Minibinder variants against a UspA domain-containing protein

Target sequence: MPPRILVPFDGSEPARAALEYAIELFPDGEFLALTVVDTDSQPVIPNAADEADEEFQEIREEADEQLSGAERIASEHGVSLEKRSRIGPPAQEIIDCAEEGAFDHVVMGSRGRSGVTRLLLGSVAETVVRHSPVPVTVVR

Starting binder: PSLIDYAREAYRKGFNMLIELPEGILYIYVKKENKLYVVEDGEMREVEKSEPIFEELLRVFGADEEELLQ

Computed backbone of the complex, before any changes:
């Protein structure tokens, strides 16, 4: 059975490198790109009539732009890609998605700079590595 | 063996990994043994406690520092 690979994706260069690496590792894999929009200090209050839709629409459009980058990478490599977005704390949403989707592996990027003697993974990557229900590869 | 060969084997065994590109350095954490390995230039070896990166890898992987000090 092909491996199911969860790839957190925010459009950054590390995220792009992670997706490309996942495809190289598992050319016949099933990939899902997950974008998590971290609604910082401004919570969105749902209003089914108008304002909640405007706020969610802007968040959705941002997520769609990020995921279009993932779709382009997958297309260039001839693989299929599922896309998903969530709103919430990034590490927790990634971990929850890994549990729900029965993924075999998480492959994710990190903001750490290549070649430095000190490893600086972002707090999201460290949290996912420590708490993921499945193995995690961090690409930096 | 290539970096990808090592990474596929580590994946098959369920290990957590950190890979540095383009340098081609792969770090592997084996949770059951609480051990750290590095793959560099086609060679795999255990990361020594004296190496500067040792404590950083413990932090990154959430390894049990107490067991590693034995």
């Amino acid at each position: 059975m092909p491996p199911r690979i969860l790839v957190p994706f925010d459009g950054s260069e590390p995220a792009r490198a992670a997706l490309e690496y996942a495809i190289e590792l598992f050319p016949d894999g099933e990939f899902l790109a997950l974008t998590v929009v971290d609604t910082d200090s401004q919570p969105v209050i749902p209003n089914a009539a108008d304002e909640a839709d405007e706020e969610f629409q802007e968040i959705r459009e941002e997520a769609d732009e990020q995921l279009s980058g993932a779709e382009r990478i997958a297309s260039e490599h001839g693989v299929s890609l599922e896309k998903r977005s969530r709103i919430g704390p990034p590490a927790q949403e990634i971990i929850d998605c890994a549990e729900e989707g029965a993924f075999d592996h998480v492959v994710m990027g990190s903001r750490g700079r290549s070649g430095v003697t000190r490893l600086l993974l972002g707090s999201v990557a460290e949290t996912v590595v420590r708490h993921s229900p499945v193995p995690v590869t961090v690409v930096r | 063996p290539s970096l990808i060969d090592y990474a596929r084997e580590a994946y098959r065994k369920g290990f957590n990994m950190l890979i540095e590109l383009p340098e081609g350095i792969l770090y592997i954490y084996v949770k059951k043994e609480n051990k750290l390995y590095v793959v560099e230039d086609g060679e795999m070896r255990e990361v020594e406690k004296s190496e500067p990166i040792f404590e950083e890898l413990l932090r990154v992987f959430g390894a049990d520092e107490e067991e590693l000090l034995q």

None of these binders was made or assayed, so all structures and binding effects are predictions.

The first variant was p.Arg8Leu/p.Glu56Asp. In the binder, Arg8 of helix 1 had hydrogen-bonded to the backbone of target Glu24 and Leu25, and Glu56 of helix 2 had rested on target Leu119. Provided both mutations were present, the binder's hold was predicted to tighten greatly, and this became the template. Leu8 lay against target Leu25 and Phe26, while Asp56 formed a salt bridge with target Arg118 and bonded to the Leu119 backbone. Leucine plausibly suited that greasy patch, but either mutation could have driven the gain.

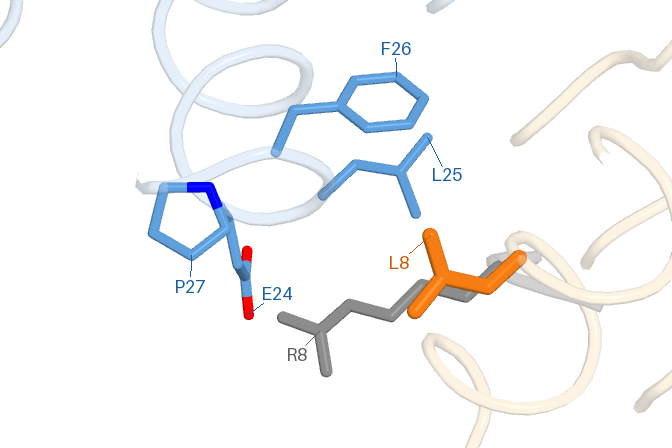
The p.Arg8Leu site, with the old side chain gray, the new one orange and target Glu24, Leu25, Phe26 and Pro27 blue. These views use one predicted model apiece and draw its polar contacts as dashes; some don't hold up in repeat predictions, and the text doesn't count them.

In p.Leu18Asn/p.Asp56Phe, the binder exchanged that aspartate and a strand 1 leucine that had contacted target Leu119, Val138 and Arg140. The pair made predicted binding much weaker. No reliable complex emerged, though a polar asparagine was probably a poor substitute among those largely hydrophobic contacts.

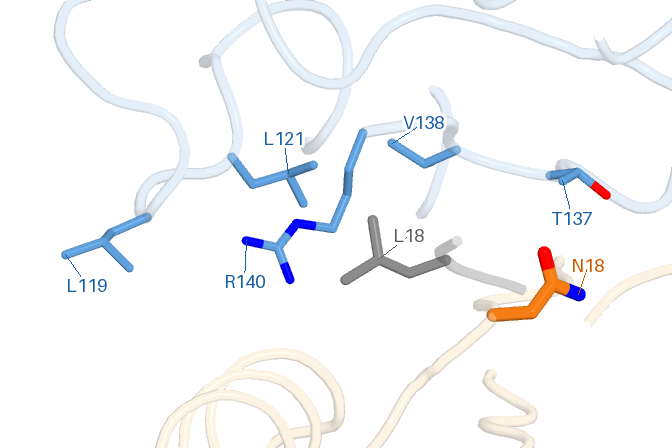
Binder p.Leu18Asn with target Leu119, Leu121, Thr137, Val138 and Arg140.

Next, p.Glu40Lys/p.Glu51Asp changed binder residues in strand 3 and a loop, neither in consistent contact with the target. Honestly, the prediction looked like a big step backward. The new residues made no lasting contact either. Binder Asp56 lost its salt bridge, but the contacts did not explain how these mutations acted.

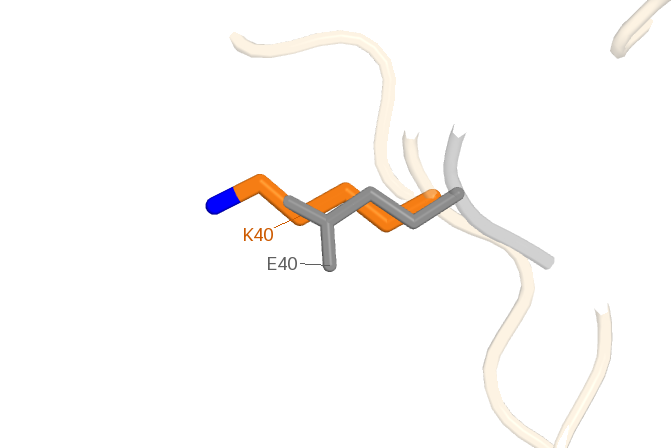
Binder p.Glu40Lys, with no target residue near enough to draw.

With p.Leu21Ser/p.Asp56Glu, position 56 reverted and strand 1 lost a leucine that had leaned on target Tyr21 and Val139. This variant was expected to bind far less avidly than the template. Ser21 kept the Tyr21 contact and a backbone bond to target Arg140 but let go of Val139, and Glu56 made no salt bridge. Both losses may have mattered.

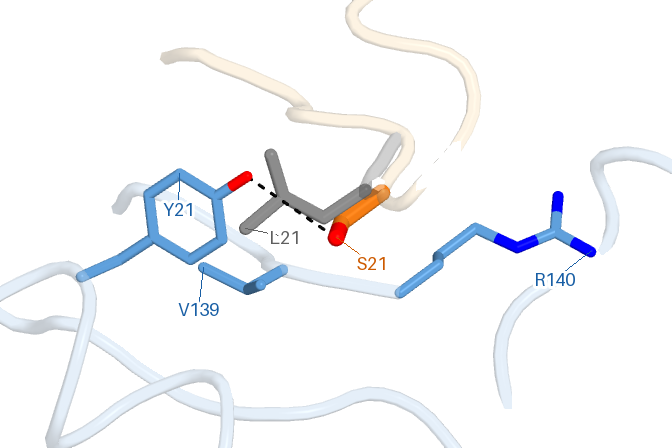
Binder p.Leu21Ser beside target Tyr21, Val139 and Arg140.

The p.Pro52Lys/p.Leu57Ser variant replaced a loop proline with no regular target partner and a helix 2 leucine that had sat against target Leu119. The modeled complex suggested much looser binding than the template's. Ser57 only grazed Leu119, Lys52 found no partner, and binder Asp56 lost its salt bridge. Reduced hydrophobic cover was a likely cause, perhaps along with a floppier loop.

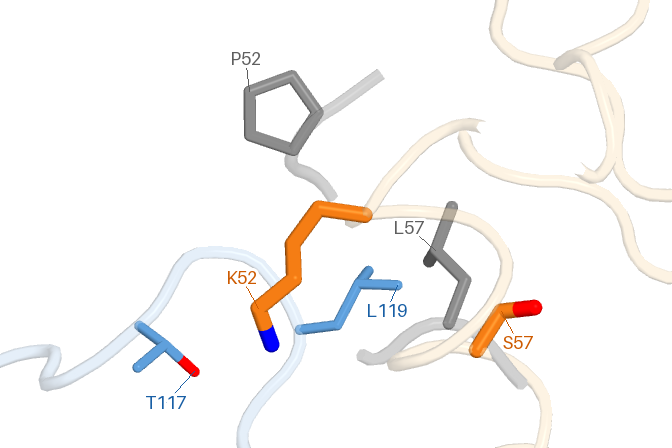
Binder p.Pro52Lys/p.Leu57Ser with target Thr117 and Leu119.

Then came p.Asn16Gly/p.Asp56Leu. Binder Asn16, in strand 1, had bonded to the backbone of target Val129 and Val136, and Asp56 had paired with target Arg118. With both mutations present, the hold was predicted to loosen sharply. The binder could not be placed with confidence. Glycine cannot make side-chain hydrogen bonds and often destabilizes strands, which may have compounded the loss of the acid.

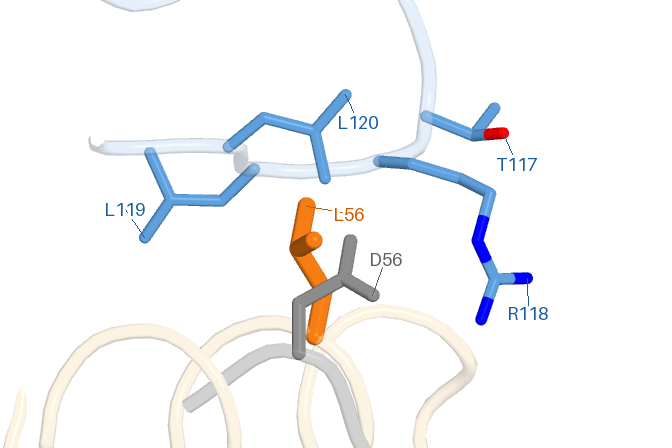
Binder p.Asp56Leu, overlaid on the template's pose, near target Thr117 through Leu120.

In p.Phe15Arg/p.Asp56Phe, the salt-bridging aspartate changed along with a loop phenylalanine that had brushed target Pro135. This left predicted binding about the same. Arg15 stayed peripheral, Phe56 nestled among target Leu119, Leu120, Leu121 and Arg140, and binder Tyr27 bonded to target Arg118. The broader contact may have offset the missing salt bridge.

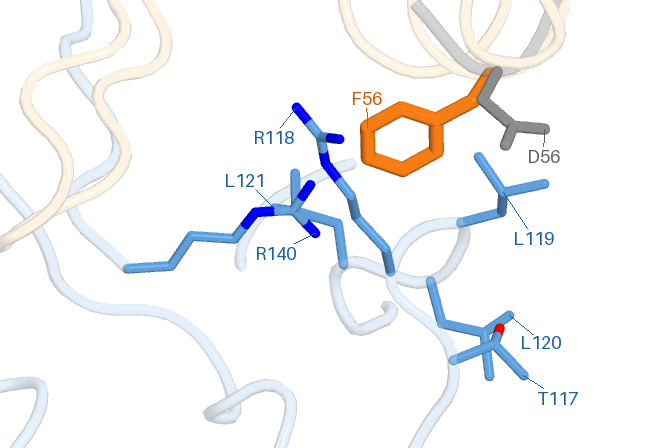
Binder p.Asp56Phe with target Thr117 through Leu121 and Arg140.

The p.Ile19Val/p.Glu20Pro variant altered strand 1, where Ile19 had contacted target Tyr21 and Val139, and Glu20 had lain along target Arg140. Frankly, the modeled mutant looked like a major setback. Val19 kept its predecessor's contacts, but Pro20 scarcely reached Arg140. Proline was the likelier culprit, since it lacks a backbone NH and fits poorly in strands.

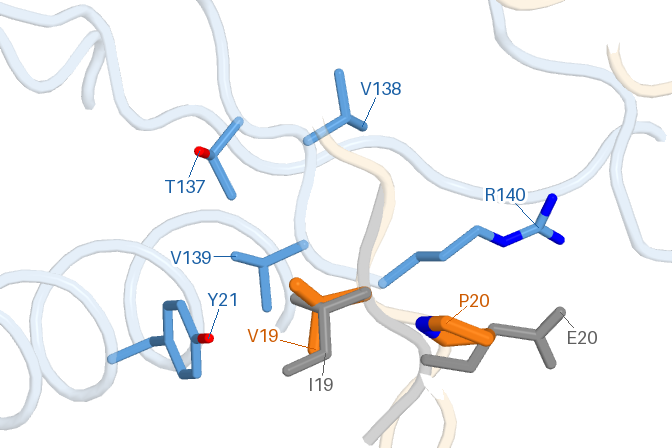
Binder p.Ile19Val/p.Glu20Pro with target Tyr21 and Thr137 through Arg140.

At the end of helix 2, p.Phe61Leu/p.Gly62Arg replaced two residues that had lightly touched target Arg130, with Phe61 also skimming target Val129. This variant was expected to bind much less avidly than the template. It gave no dependable binding geometry. Such faint contacts hardly explained the drop, so the binder's own fold may have suffered.

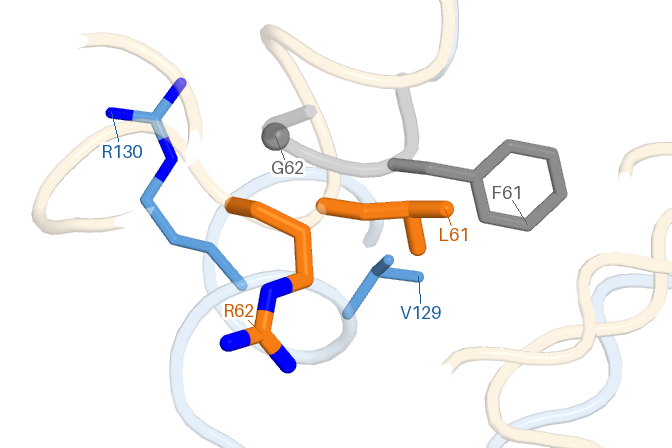
Binder p.Phe61Leu/p.Gly62Arg near target Val129 and Arg130.

With p.Val60Trp/p.Phe61Trp, the same phenylalanine changed together with binder Val60, which had fitted against target Leu119 and Leu121. Modeling suggested a far looser interaction than the template's, and left the binder's placement uncertain. Adjacent tryptophans were possibly too bulky for this end of the helix.

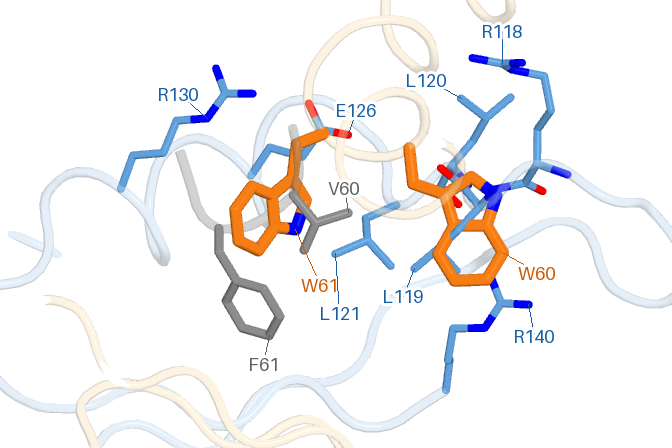
Binder p.Val60Trp/p.Phe61Trp, overlaid on the template's pose, near target residues including Leu119, Leu121 and Arg130.

The p.Ile19Val/p.Asp56Phe variant revisited the isoleucine beside target Tyr21 and Val139 and the aspartate paired with target Arg118. With both mutations in place, the grip was predicted to hold about steady. Val19 preserved those contacts and the backbone bonds to target Val138 and Arg140. Phe56 covered target Leu119 through Leu121, while binder Glu20 and Tyr27 engaged Arg118. Both substitutions seemed tolerable, which pointed to Asn18 and Pro20 as the earlier liabilities.

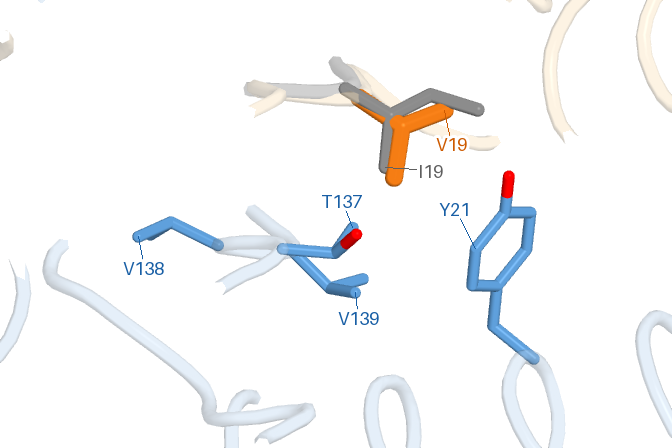
Binder p.Ile19Val with target Tyr21, Thr137, Val138 and Val139.

In p.Val30Asp/p.Glu55Leu, the mutations fell in strand 2 and helix 2, at positions with no persistent target contact. They made predicted binding stronger, and this variant became the template. Neither new residue engaged the target, and binder Leu21 even lost contact with target Tyr21 and Val139. The interface did not explain the gain, which might have arisen within the binder.

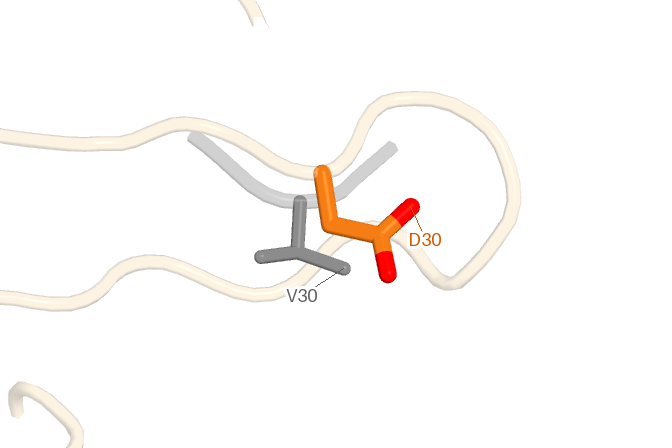
Binder p.Val30Asp, with no target residue within drawing range.

Next was p.Met17Arg/p.Ile19Val. Binder Met17 had paired its backbone with target Val136 and Val138 and rested on Thr137, and Ile19 had continued that pairing. Honestly, the prediction looked like a long step backward, with no trustworthy pose. Since Val19 had been tolerated before, the likelier problem was arginine's charge within the paired strand.

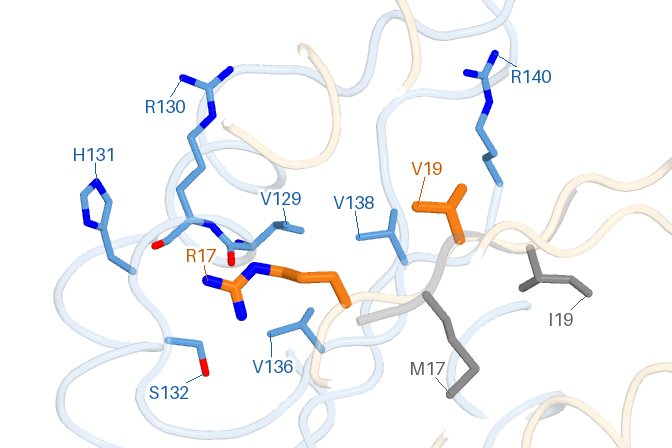
Binder p.Met17Arg/p.Ile19Val, overlaid on the template's pose, near target residues including Arg130, Val136, Val138 and Arg140.

The p.Phe15Tyr/p.Glu23Ser variant changed two loop residues. Phe15 had only skimmed target His105, Pro135 and Val136, and Glu23 had lacked a stable partner. It was expected to bind about as well as the template. Tyr15 remained marginal and Ser23 unengaged, so these positions probably contributed little.

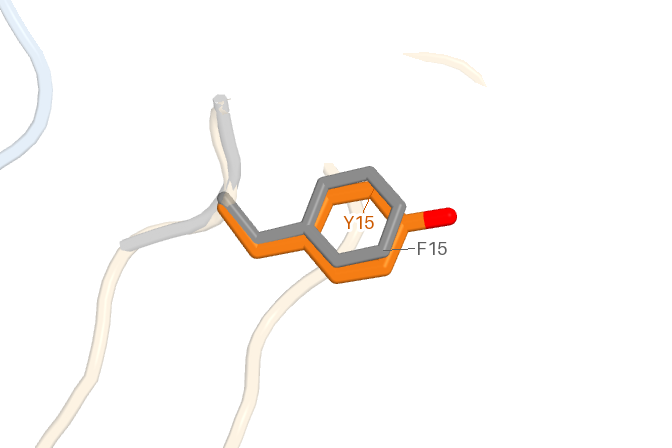
Binder p.Phe15Tyr, with no target residue close enough to show.

In p.Asn16Gln/p.Arg59Tyr, the asparagine had bonded to the backbone of target Val136, and the helix 2 arginine had used its own backbone to bond to target Arg130. The modeled complex suggested much looser binding than the template's. Gln16 reached the backbone of target Val129 and Val136, Tyr59 kept the Arg130 bond, and binder Asp56 slipped off target Leu119. These modest shifts did not account for so large a loss.

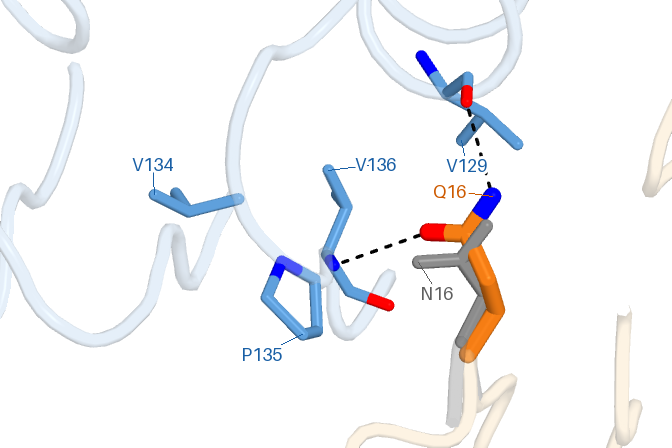
Binder p.Asn16Gln with target Val129, Val134, Pro135 and Val136.

With p.Glu23Met/p.Tyr27Leu, the unengaged loop glutamate changed along with a strand 2 tyrosine that had hydrogen-bonded to target Arg118. Given both mutations, the hold was predicted to loosen greatly. Leu27 lost that bond and merely brushed target Leu119, while Met23 made no lasting contact. Removing the tyrosine was the more plausible cause.

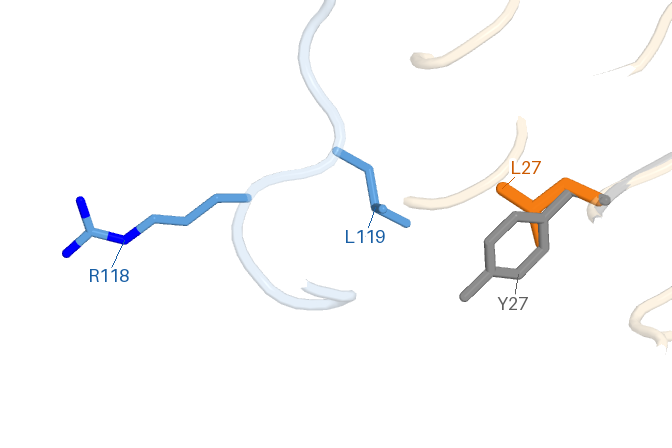
Binder p.Tyr27Leu beside target Arg118 and Leu119.

The p.Leu57Pro/p.Phe61Glu variant altered helix 2, where Leu57 had covered target Leu119 and Phe61 had grazed target Val129 and Arg130. The pair made predicted binding weaker. Pro57 only just reached Arg130, Glu61 had no steady partner, and binder Val60 lost target Leu121. Proline may have distorted the helix, although the new charge could also have contributed.

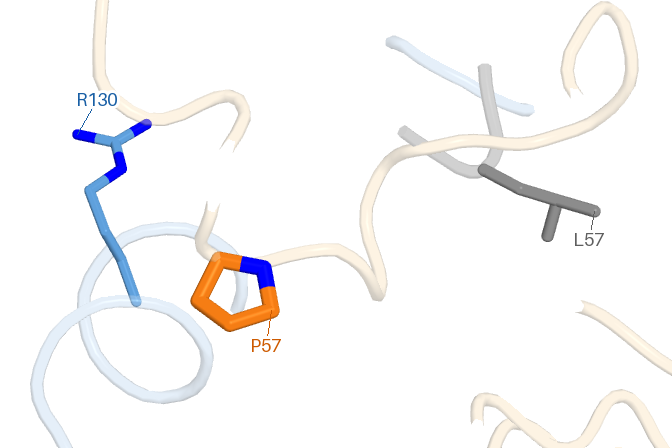
Binder p.Leu57Pro near target Arg130, with the template overlaid on the variant's pose.

Then p.Asn16Arg/p.Arg59Tyr replaced the binder residues that had bonded to target Val136 and Arg130, respectively. Frankly, the computed result looked like a large step backward. Arg16 traded Val136 for target Val129, while Tyr59 added contacts with target Leu120 and Glu126. Position 16 may have needed asparagine's short reach, but both longer replacements came with Tyr59, so the causes could not be separated.

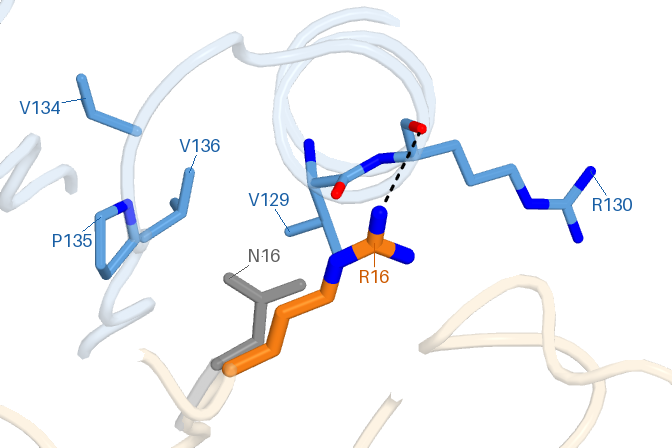
Binder p.Asn16Arg with target Val129, Arg130 and Val134 through Val136.

In p.Tyr27Phe/p.Leu57Tyr, the binder exchanged the tyrosine bonded to target Arg118 and the leucine lying on target Leu119. This variant was expected to bind less avidly than the template. Tyr57 still met Leu119, but Phe27 had no consistent target contact. The missing hydroxyl was a reasonable explanation, though extra bulk at position 57 could not be excluded.

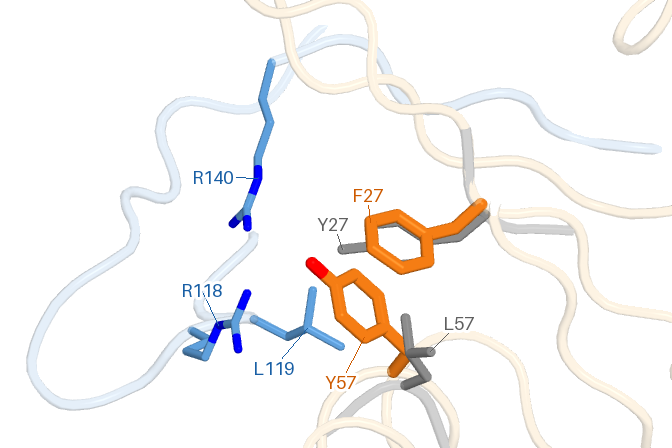
Binder p.Tyr27Phe/p.Leu57Tyr with target Arg118, Leu119 and Arg140.

The best design overall carried p.Arg8Leu/p.Val30Asp/p.Glu55Leu/p.Glu56Asp. Its interface was modeled with confidence, and it was predicted to bind far better than the starting binder.

Final sequence: PSLIDYALEAYRKGFNMLIELPEGILYIYDKKENKLYVVEDGEMREVEKSEPIFLDLLRVFGADEEELLQ

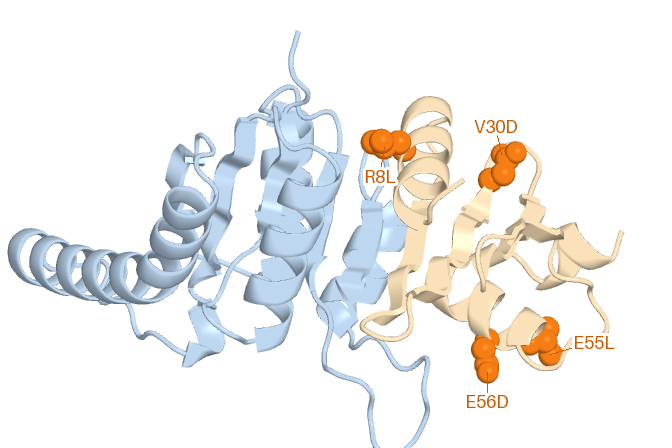
The final complex, with the target pale blue, the binder pale orange and the side chains that differ from the start as orange spheres.

Overall, the predictions favored a binder whose strand 1 paired with target Val136, Val138 and Arg140 through the backbone of Met17, Ile19 and Leu21. They favored keeping asparagine at binder position 16 and hydrophobic side chains at 17, 18, 19 and 21, with valine apparently acceptable at 19. In helix 1, the preferred design set nonpolar or aromatic side chains (Ile4, Leu8 and Tyr11) against the patch around target Leu25 and Phe26.

In helix 2, the predictions favored aliphatic Ile53, Leu57 and Val60 around target Leu119, with either a short acid or phenylalanine at 56, and with Arg59 and Phe61 retained. Target Arg118 had polar partners in the best design, namely binder Glu20 and the hydroxyl of Tyr27. Binder loop positions 15 and 23 appeared to allow some variation.

The predictions disfavored variants with proline or glycine in the pairing strand, proline or adjacent tryptophans in helix 2, or polar residues in place of the hydrophobic ones at 17, 18, 21 and 57. Changes away from the interface moved predicted binding in both directions, so they could not be assumed harmless. Because the mutations always came in pairs, each single-residue preference remained an inference.